Researcher: The surface this nanobody covers is a mostly helical patch on a nucleotide-binding protein from a Thorarchaeota archaeon, where charged side chains mix with hydrophobic ones.

The target sequence is: MVPQIVILDTNILTVPAQFGIDIFEETERELETNIDFVILESVMRELERKFKNSSPAEKQKFRIALDLTNRCRIEKKMDSNNKSSVDEQILEFAKLSHGVIATNDKKLIEQAVSQGLPVLFLRGKKRLQLRGIIN

The starting binder is: QVKLEESGGGLVQAGGSLRLSCAASGRNFSLYVMGWFRQTPGKERELVAAISLFGVDIHYADSVKGRFTISRDNAKSTVYLQMNSLKPEDTAVYYCAAEYVVTDKKYWGPGTQVTVSS

Predicted starting complex, target first:
Amino acid sequence: MVPQIVILDTNILTVPAQFGIDIFEETERELETNIDFVILESVMRELERKFKNSSPAEKQKFRIALDLTNRCRIEKKMDSNNKSSVDEQILEFAKLSHGVIATNDKKLIEQAVSQGLPVLFLRGKKRLQLRGIIN
Amino acid sequence: QVKLEESGGGLVQAGGSLRLSCAASGRNFSLYVMGWFRQTPGKERELVAAISLFGVDIHYADSVKGRFTISRDNAKSTVYLQMNSLKPEDTAVYYCAAEYVVTDKKYWGPGTQVTVSS
């Protein structure tokens, strides 16, 4: 049984601190299968920069997000020559891996949908909802 | 929690080089800010160099800038200090330090002696 890859971006990782939502449980509930939670190394670097540059009031949000990465696999294969933005890397990895993108970024959601890629997003500040088709 | 162990210290002539290594055991190495401190007898430990989780931010003490280089290899759970152009004033016990970004808890290795002879 091959687990479903779910690719997390920076802004979905801050959802638990902001809204009190367990994004891992919500993903498992919505997809009803075994999940391989993946974070690209470029997303990890972006998260660290946001943590470094955050105000004291915001640092806890990013600490919680960083702590959540312990439950994920860090993927290095998309690294590289860095011509691509973080969002472009997420979209490309989703295509190559048949992954579901988890994000609360409206632009990334729209890009995923326009490319026929399934996306999990926050609905109503309460749950993650799948948009699109897995397969 | 993390357990740290330094290696690579020793005796070297002024102008020489040494490379210190610090092996970390435990989980979540990539969530630790890593650093090197040094201490001479009768003085407090002083920061030598620090490196953030993925190397986005690196700091050096003014006294070592241009001579020392900190780096890390998260896959090997190891941090390094390349020390070039060593001076007798660099003689100290060098300590590896780790700070867990989630709790700000600090951990220290037992230290390694570096002695620079003139």

How do the two meet?

Modeller: The binder's CDR1 loop lies against target L66 and N70, CDR2 covers M44, E48, R49 and K52, and CDR3 reaches F51, R63, L66, D67 and N70. Numbering is sequential along each chain, with no antibody scheme. All structures and shifts in binding here are computed predictions, not measurements.

Researcher: In the binder, S30 grazes target I74, while F54 rests on M44 and hydrogen-bonds to E48 through its backbone. What does S30N+F54Y do?

Modeller: It outperforms the start in silico and becomes the reference, the best design so far, on which further changes are made. N30 brushes target M44, and Y54 keeps the backbone bond while lying against E41, M44 and R45. That broader contact may help, but the two changes cannot be credited separately.

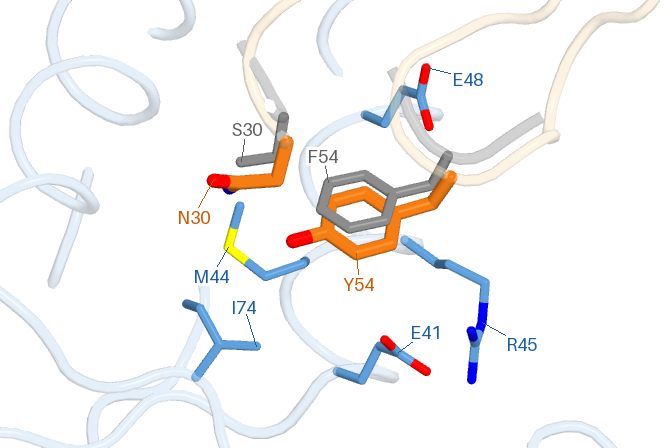
S30N+F54Y, with old side chains gray, new ones orange, and target E41, M44, R45, E48 and I74 blue. These views use one predicted model apiece and draw its polar contacts as dashes; the text goes by what most predictions agree on, which may be fewer bonds.

Researcher: In CDR3, Y100 hydrogen-bonds to target N70 and D104 forms a salt bridge with R63. How does Y100A+D104V fare?

Modeller: It is predicted to be severely damaging, and the binder cannot be placed reliably. Neither new side chain can make those polar bonds, so either loss, or both, could be responsible.

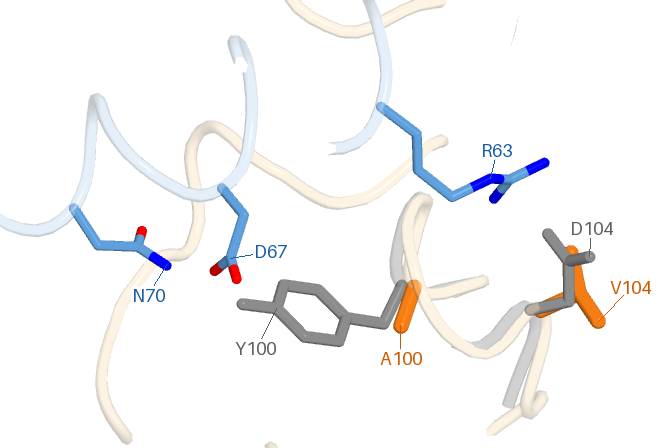
Y100A+D104V laid onto the earlier pose, with target R63, D67 and N70.

Researcher: Binder V102 sits against target D67. What about V102M?

Modeller: That is predicted to be tolerated, with no clear gain, so the reference keeps valine. M102 touches target R63 as well as D67, and binder L53 picks up L66. However, binder N28, Y54 and V101 lose contact with N70, E41 and L66 respectively, so gains and losses may cancel.

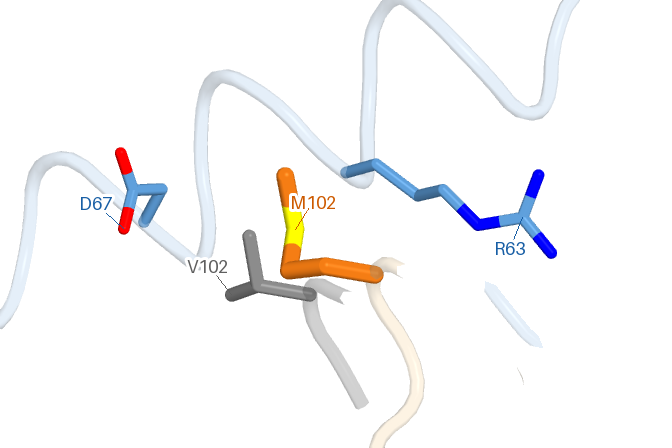
V102M beside target R63 and D67.

Researcher: Binder Y54 covers target E41, M44 and R45, with its backbone bonded to E48. And if it changes to lysine, Y54K?

Modeller: The variant underperforms by a wide margin in silico, with no dependable binding arrangement. Despite the nearby glutamates, a flexible, charged chain probably cannot replace a ring spread over M44 and R45.

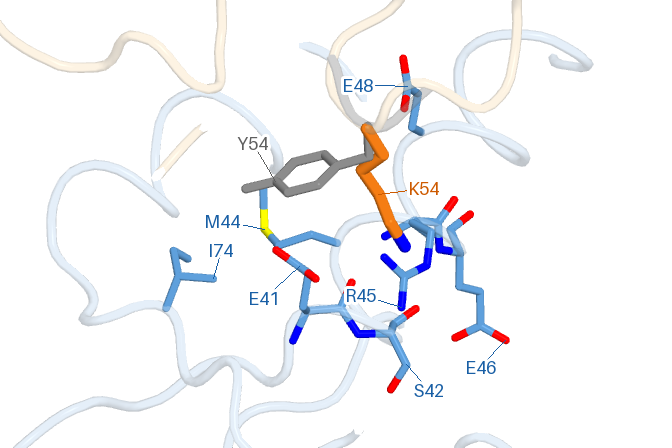
Y54K laid onto the earlier pose, with target residues including E41, M44, R45 and E48.

Researcher: Binder D57 leans on target K52 and forms a salt bridge with it. What happens with D57Y?

Modeller: The change is predicted to be advantageous and joins the reference. Y57 still lies against K52, without the salt bridge. A ring along lysine's hydrocarbon stem may be worth more than a charge pair that competes with water.

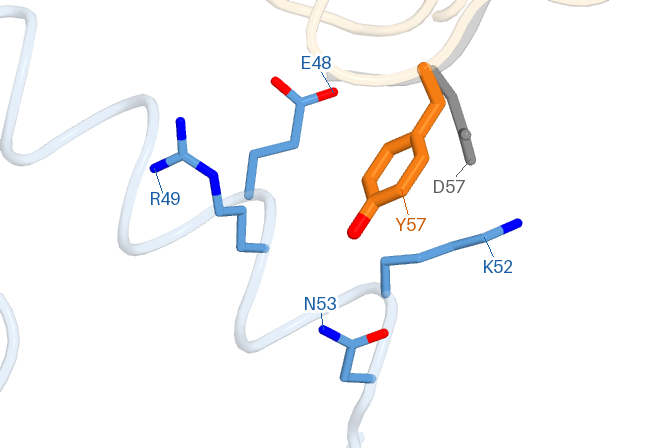
D57Y with target E48, R49, K52 and N53.

Researcher: Binder N30 only brushes target M44. How does N30V compare?

Modeller: It underperforms the reference heavily in silico. V30 has no consistent target contact, and binder V56 loses its contact with R45. These small differences hardly explain the drop; branched valine may disturb the shape of CDR1.

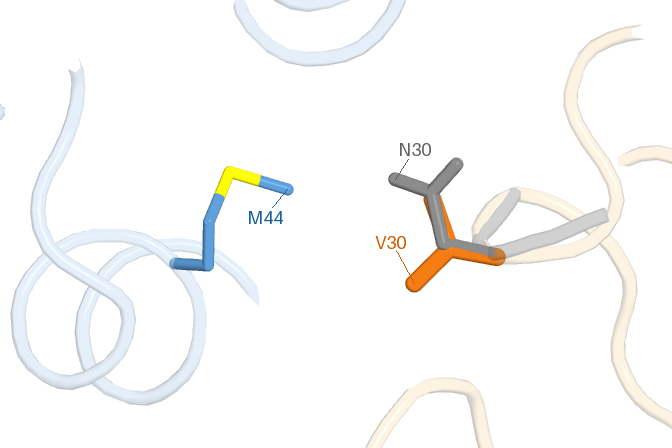
N30V near target M44.

Researcher: Binder G55 makes glancing contact with target E48. What does G55A bring?

Modeller: This variant outperforms the reference in silico and replaces it. A55 still just skims E48, and binder N28 loosens against N70, so contacts do not explain the gain. Alanine might steady CDR2 by restricting its backbone.

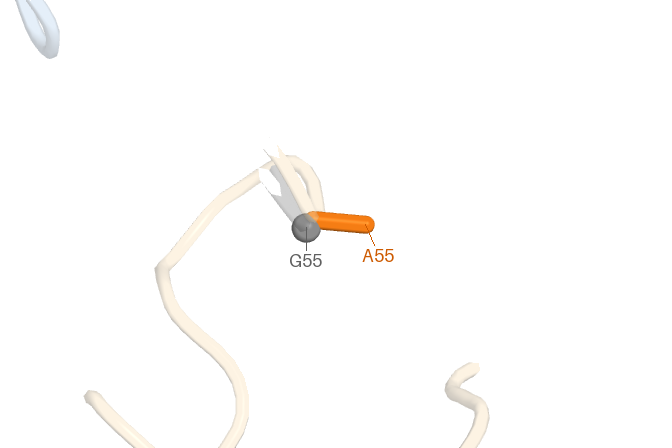
G55A, with no target residue close enough to be drawn.

Researcher: Binder L31 rests on target L66, and Y54 on E41, M44 and R45. What is predicted for L31V+Y54R?

Modeller: The pair is predicted to be highly damaging, leaving the binder's position uncertain. Arginine may share lysine's problem at 54, and valine may be too short to reach L66, but their effects are not separated.

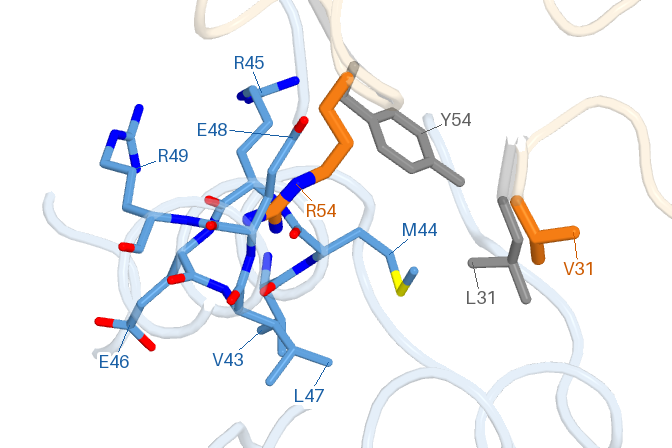
L31V+Y54R laid onto the earlier pose, with target residues including M44, R45 and E48.

Researcher: Binder N28 now only grazes target N70, and Y54 keeps those same partners. What about N28T+Y54F?

Modeller: It underperforms in silico. T28 still grazes N70, and F54 retains E41, M44, R45 and the backbone bond to E48, so the contacts offer no explanation. The tyrosine hydroxyl may matter, though threonine could equally be the cause.

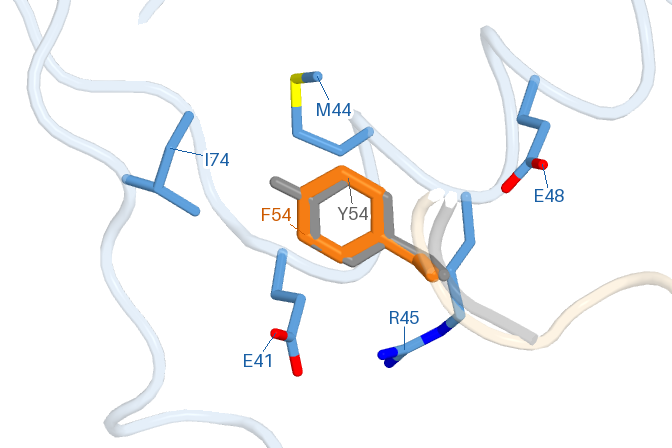
Y54F with target E41, M44, R45, E48 and I74.

Researcher: Binder K105 has no lasting contact with the target. How does K105T do?

Modeller: It is predicted to be tolerated, about level with the reference, and is not carried forward. T105 also finds no regular partner, which probably explains the neutral result, although binder N28 settles back against target N70.

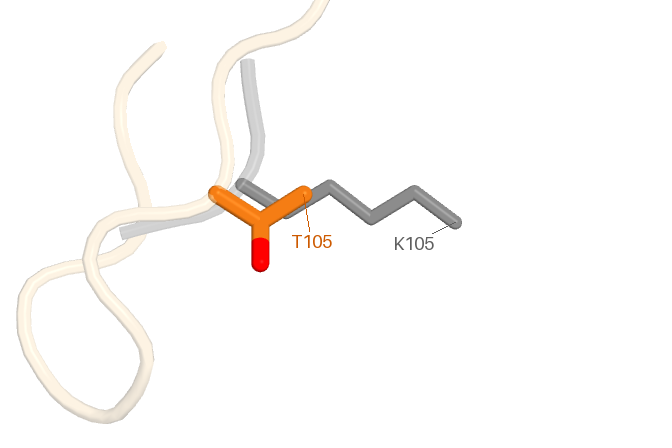
K105T, with no target residue near enough to be shown.

Researcher: In the current reference, Y57 lies against both target R49 and K52. What follows from Y57E?

Modeller: In silico, it underperforms. E57 loses R49 and only skims K52. Both aspartate and glutamate trail tyrosine here, suggesting that covering these long, positive side chains counts for more than matching their charge.

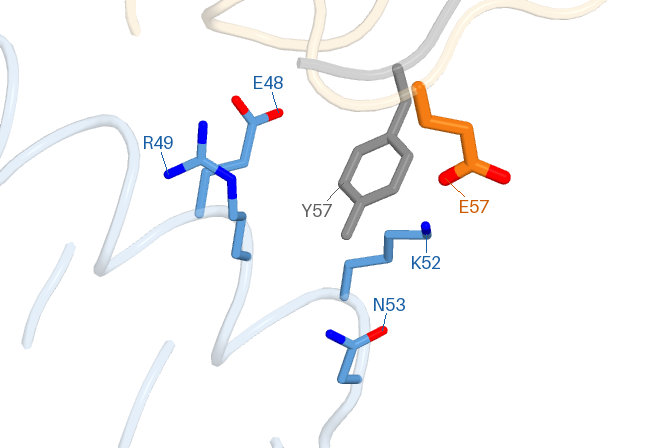
Y57E with target E48, R49, K52 and N53.

Researcher: Returning to binder Y54, over target E41, M44 and R45, what does Y54L do?

Modeller: Leucine is predicted to be strongly damaging. It keeps M44, R45 and the backbone bond to E48 but loses E41. Hydrophobicity alone seems insufficient; the reach and flat face of a ring probably matter.

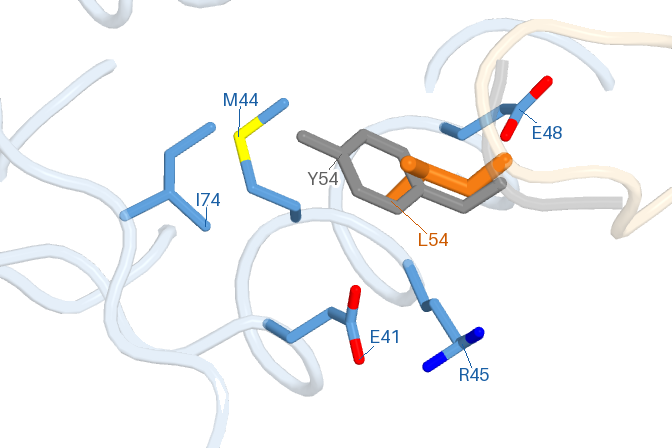
Y54L with target E41, M44, R45, E48 and I74.

Researcher: Binder S52 hydrogen-bonds to target E48. And S52I?

Modeller: That variant underperforms drastically in silico and yields no trustworthy complex. Isoleucine has no hydroxyl to offer E48, and it adds bulk where room may be scarce.

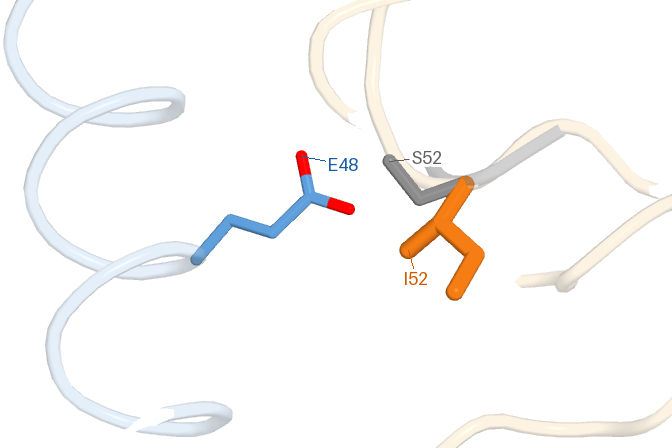
S52I laid onto the earlier pose, beside target E48.

Researcher: What about L31Y, at the binder leucine that meets target L66?

Modeller: It is predicted to be very damaging, and no convincing placement emerges. Tyrosine may be too large or too rigid for the space leucine fills.

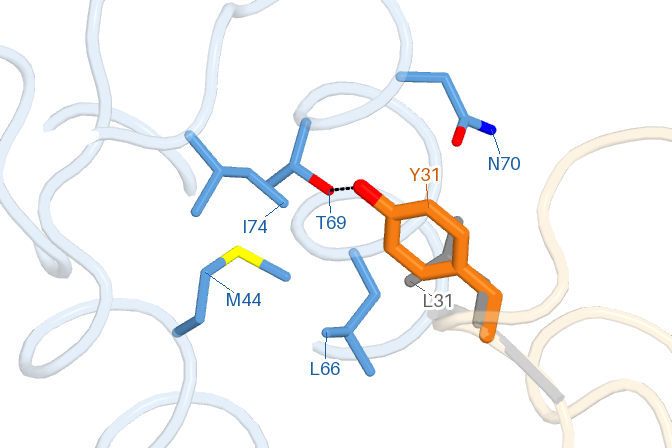
L31Y with target M44, L66, T69, N70 and I74.

Researcher: Binder N28 touches target N70 lightly. How does N28D turn out?

Modeller: It underperforms sharply in silico, even though D28 now sits against N70 and hydrogen-bonds to it. The contacts do not account for this. Placing a charge there may carry a cost, and an added hydrogen bond need not mean a better design.

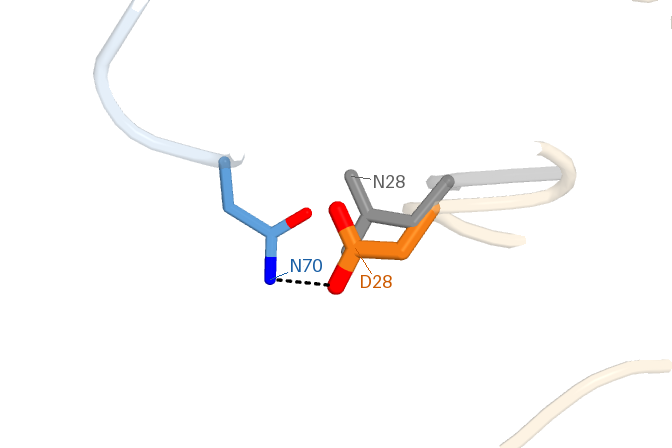
N28D beside target N70.

Researcher: Binder L53 contacts target E48 and bonds to it through the backbone, while L31 meets L66. What does L31F+L53H give?

Modeller: Together they are predicted to be severely damaging, with the binding geometry left unresolved. Either ring could crowd a site suited to leucine, but this variant cannot show which.

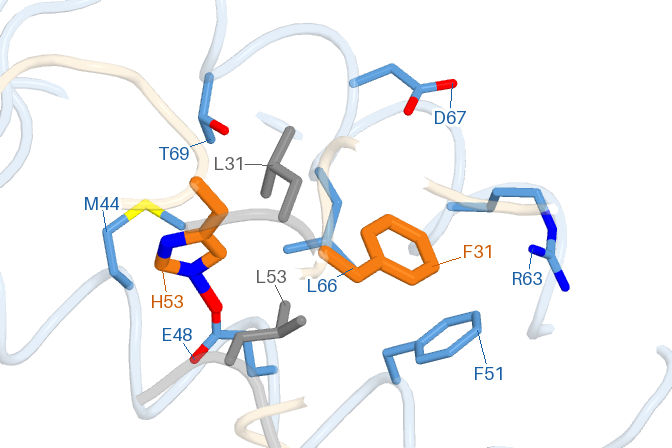
L31F+L53H with target residues including M44, E48, F51 and L66.

Researcher: And L31F alone, changing only the leucine against target L66?

Modeller: It too underperforms greatly in silico. The binder adopts a different pose, with F31 against target P16, D22 and L68. As with tyrosine, a ring seems not to fit the original site. Since L31F suffices for a large loss, the effect of L53H remains unknown.

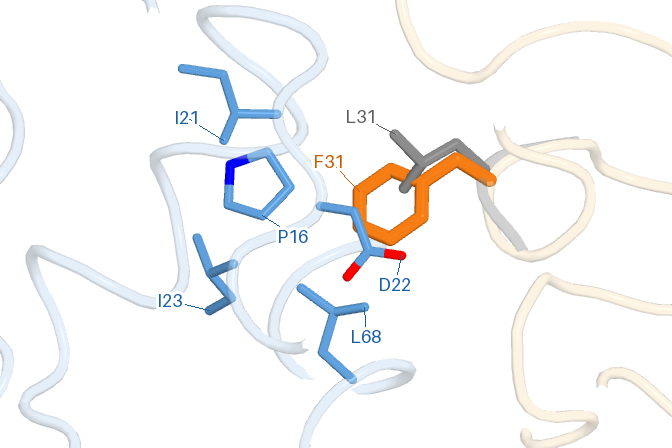
L31F with the old binder laid onto the new pose, near target P16, I21, D22, I23 and L68.

Researcher: What happens with S52N, at the binder serine bonded to target E48?

Modeller: The change is predicted to be highly damaging, and the binder finds no reliable position. Asparagine can donate hydrogen bonds yet fares like isoleucine, so serine's small size and exact geometry probably both matter.

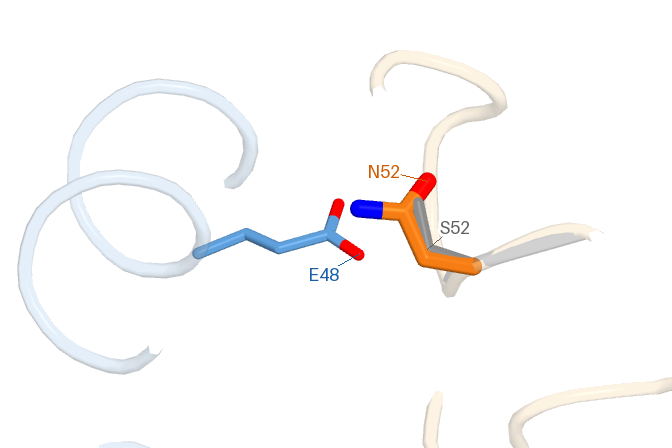
S52N laid onto the earlier pose, beside target E48.

Researcher: Which design comes out best overall?

Modeller: The one carrying S30N+F54Y+G55A+D57Y. It far outperforms the start in silico, and its interface is predicted with confidence.

Its sequence is: QVKLEESGGGLVQAGGSLRLSCAASGRNFNLYVMGWFRQTPGKERELVAAISLYAVYIHYADSVKGRFTISRDNAKSTVYLQMNSLKPEDTAVYYCAAEYVVTDKKYWGPGTQVTVSS

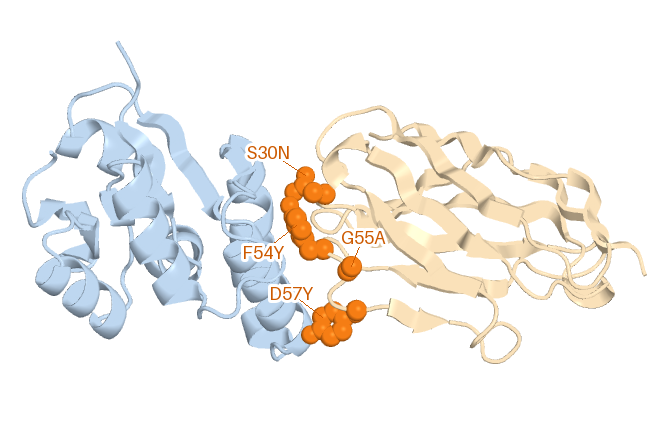
The whole final complex, with the target pale blue, the binder pale orange and the side chains that differ from the start as orange spheres.

Researcher: What does this target want from a binder?

Modeller: The predictions favor a CDR2 built around target E48, which is held by a small serine at binder position 52 and the backbones of L53 and Y54. They favor tyrosine at 54 over target E41, M44 and R45, another tyrosine at 57 against R49 and K52, and alanine over glycine at 55. Binder V56 adds contact with R45, E48 and R49.

Elsewhere, the predictions favor leucine at binder 31 against target L66. In CDR3, V101 covers target F51 and L66 and bonds to R63 through its backbone, V102 meets D67, and D104 pairs with R63, though the individual worth of V101 and D104 is untested. Binder 102 accepts methionine, and 105 accepts threonine.

The choices predicted to hurt are larger side chains at 52, rings at 31, lysine or leucine at 54, acids at 28 or 57, valine at 30, and removing the polar groups of Y100 and D104 together. Charged as this surface is, the predictions favor side chains that fit its shape over those that merely offer an opposite charge.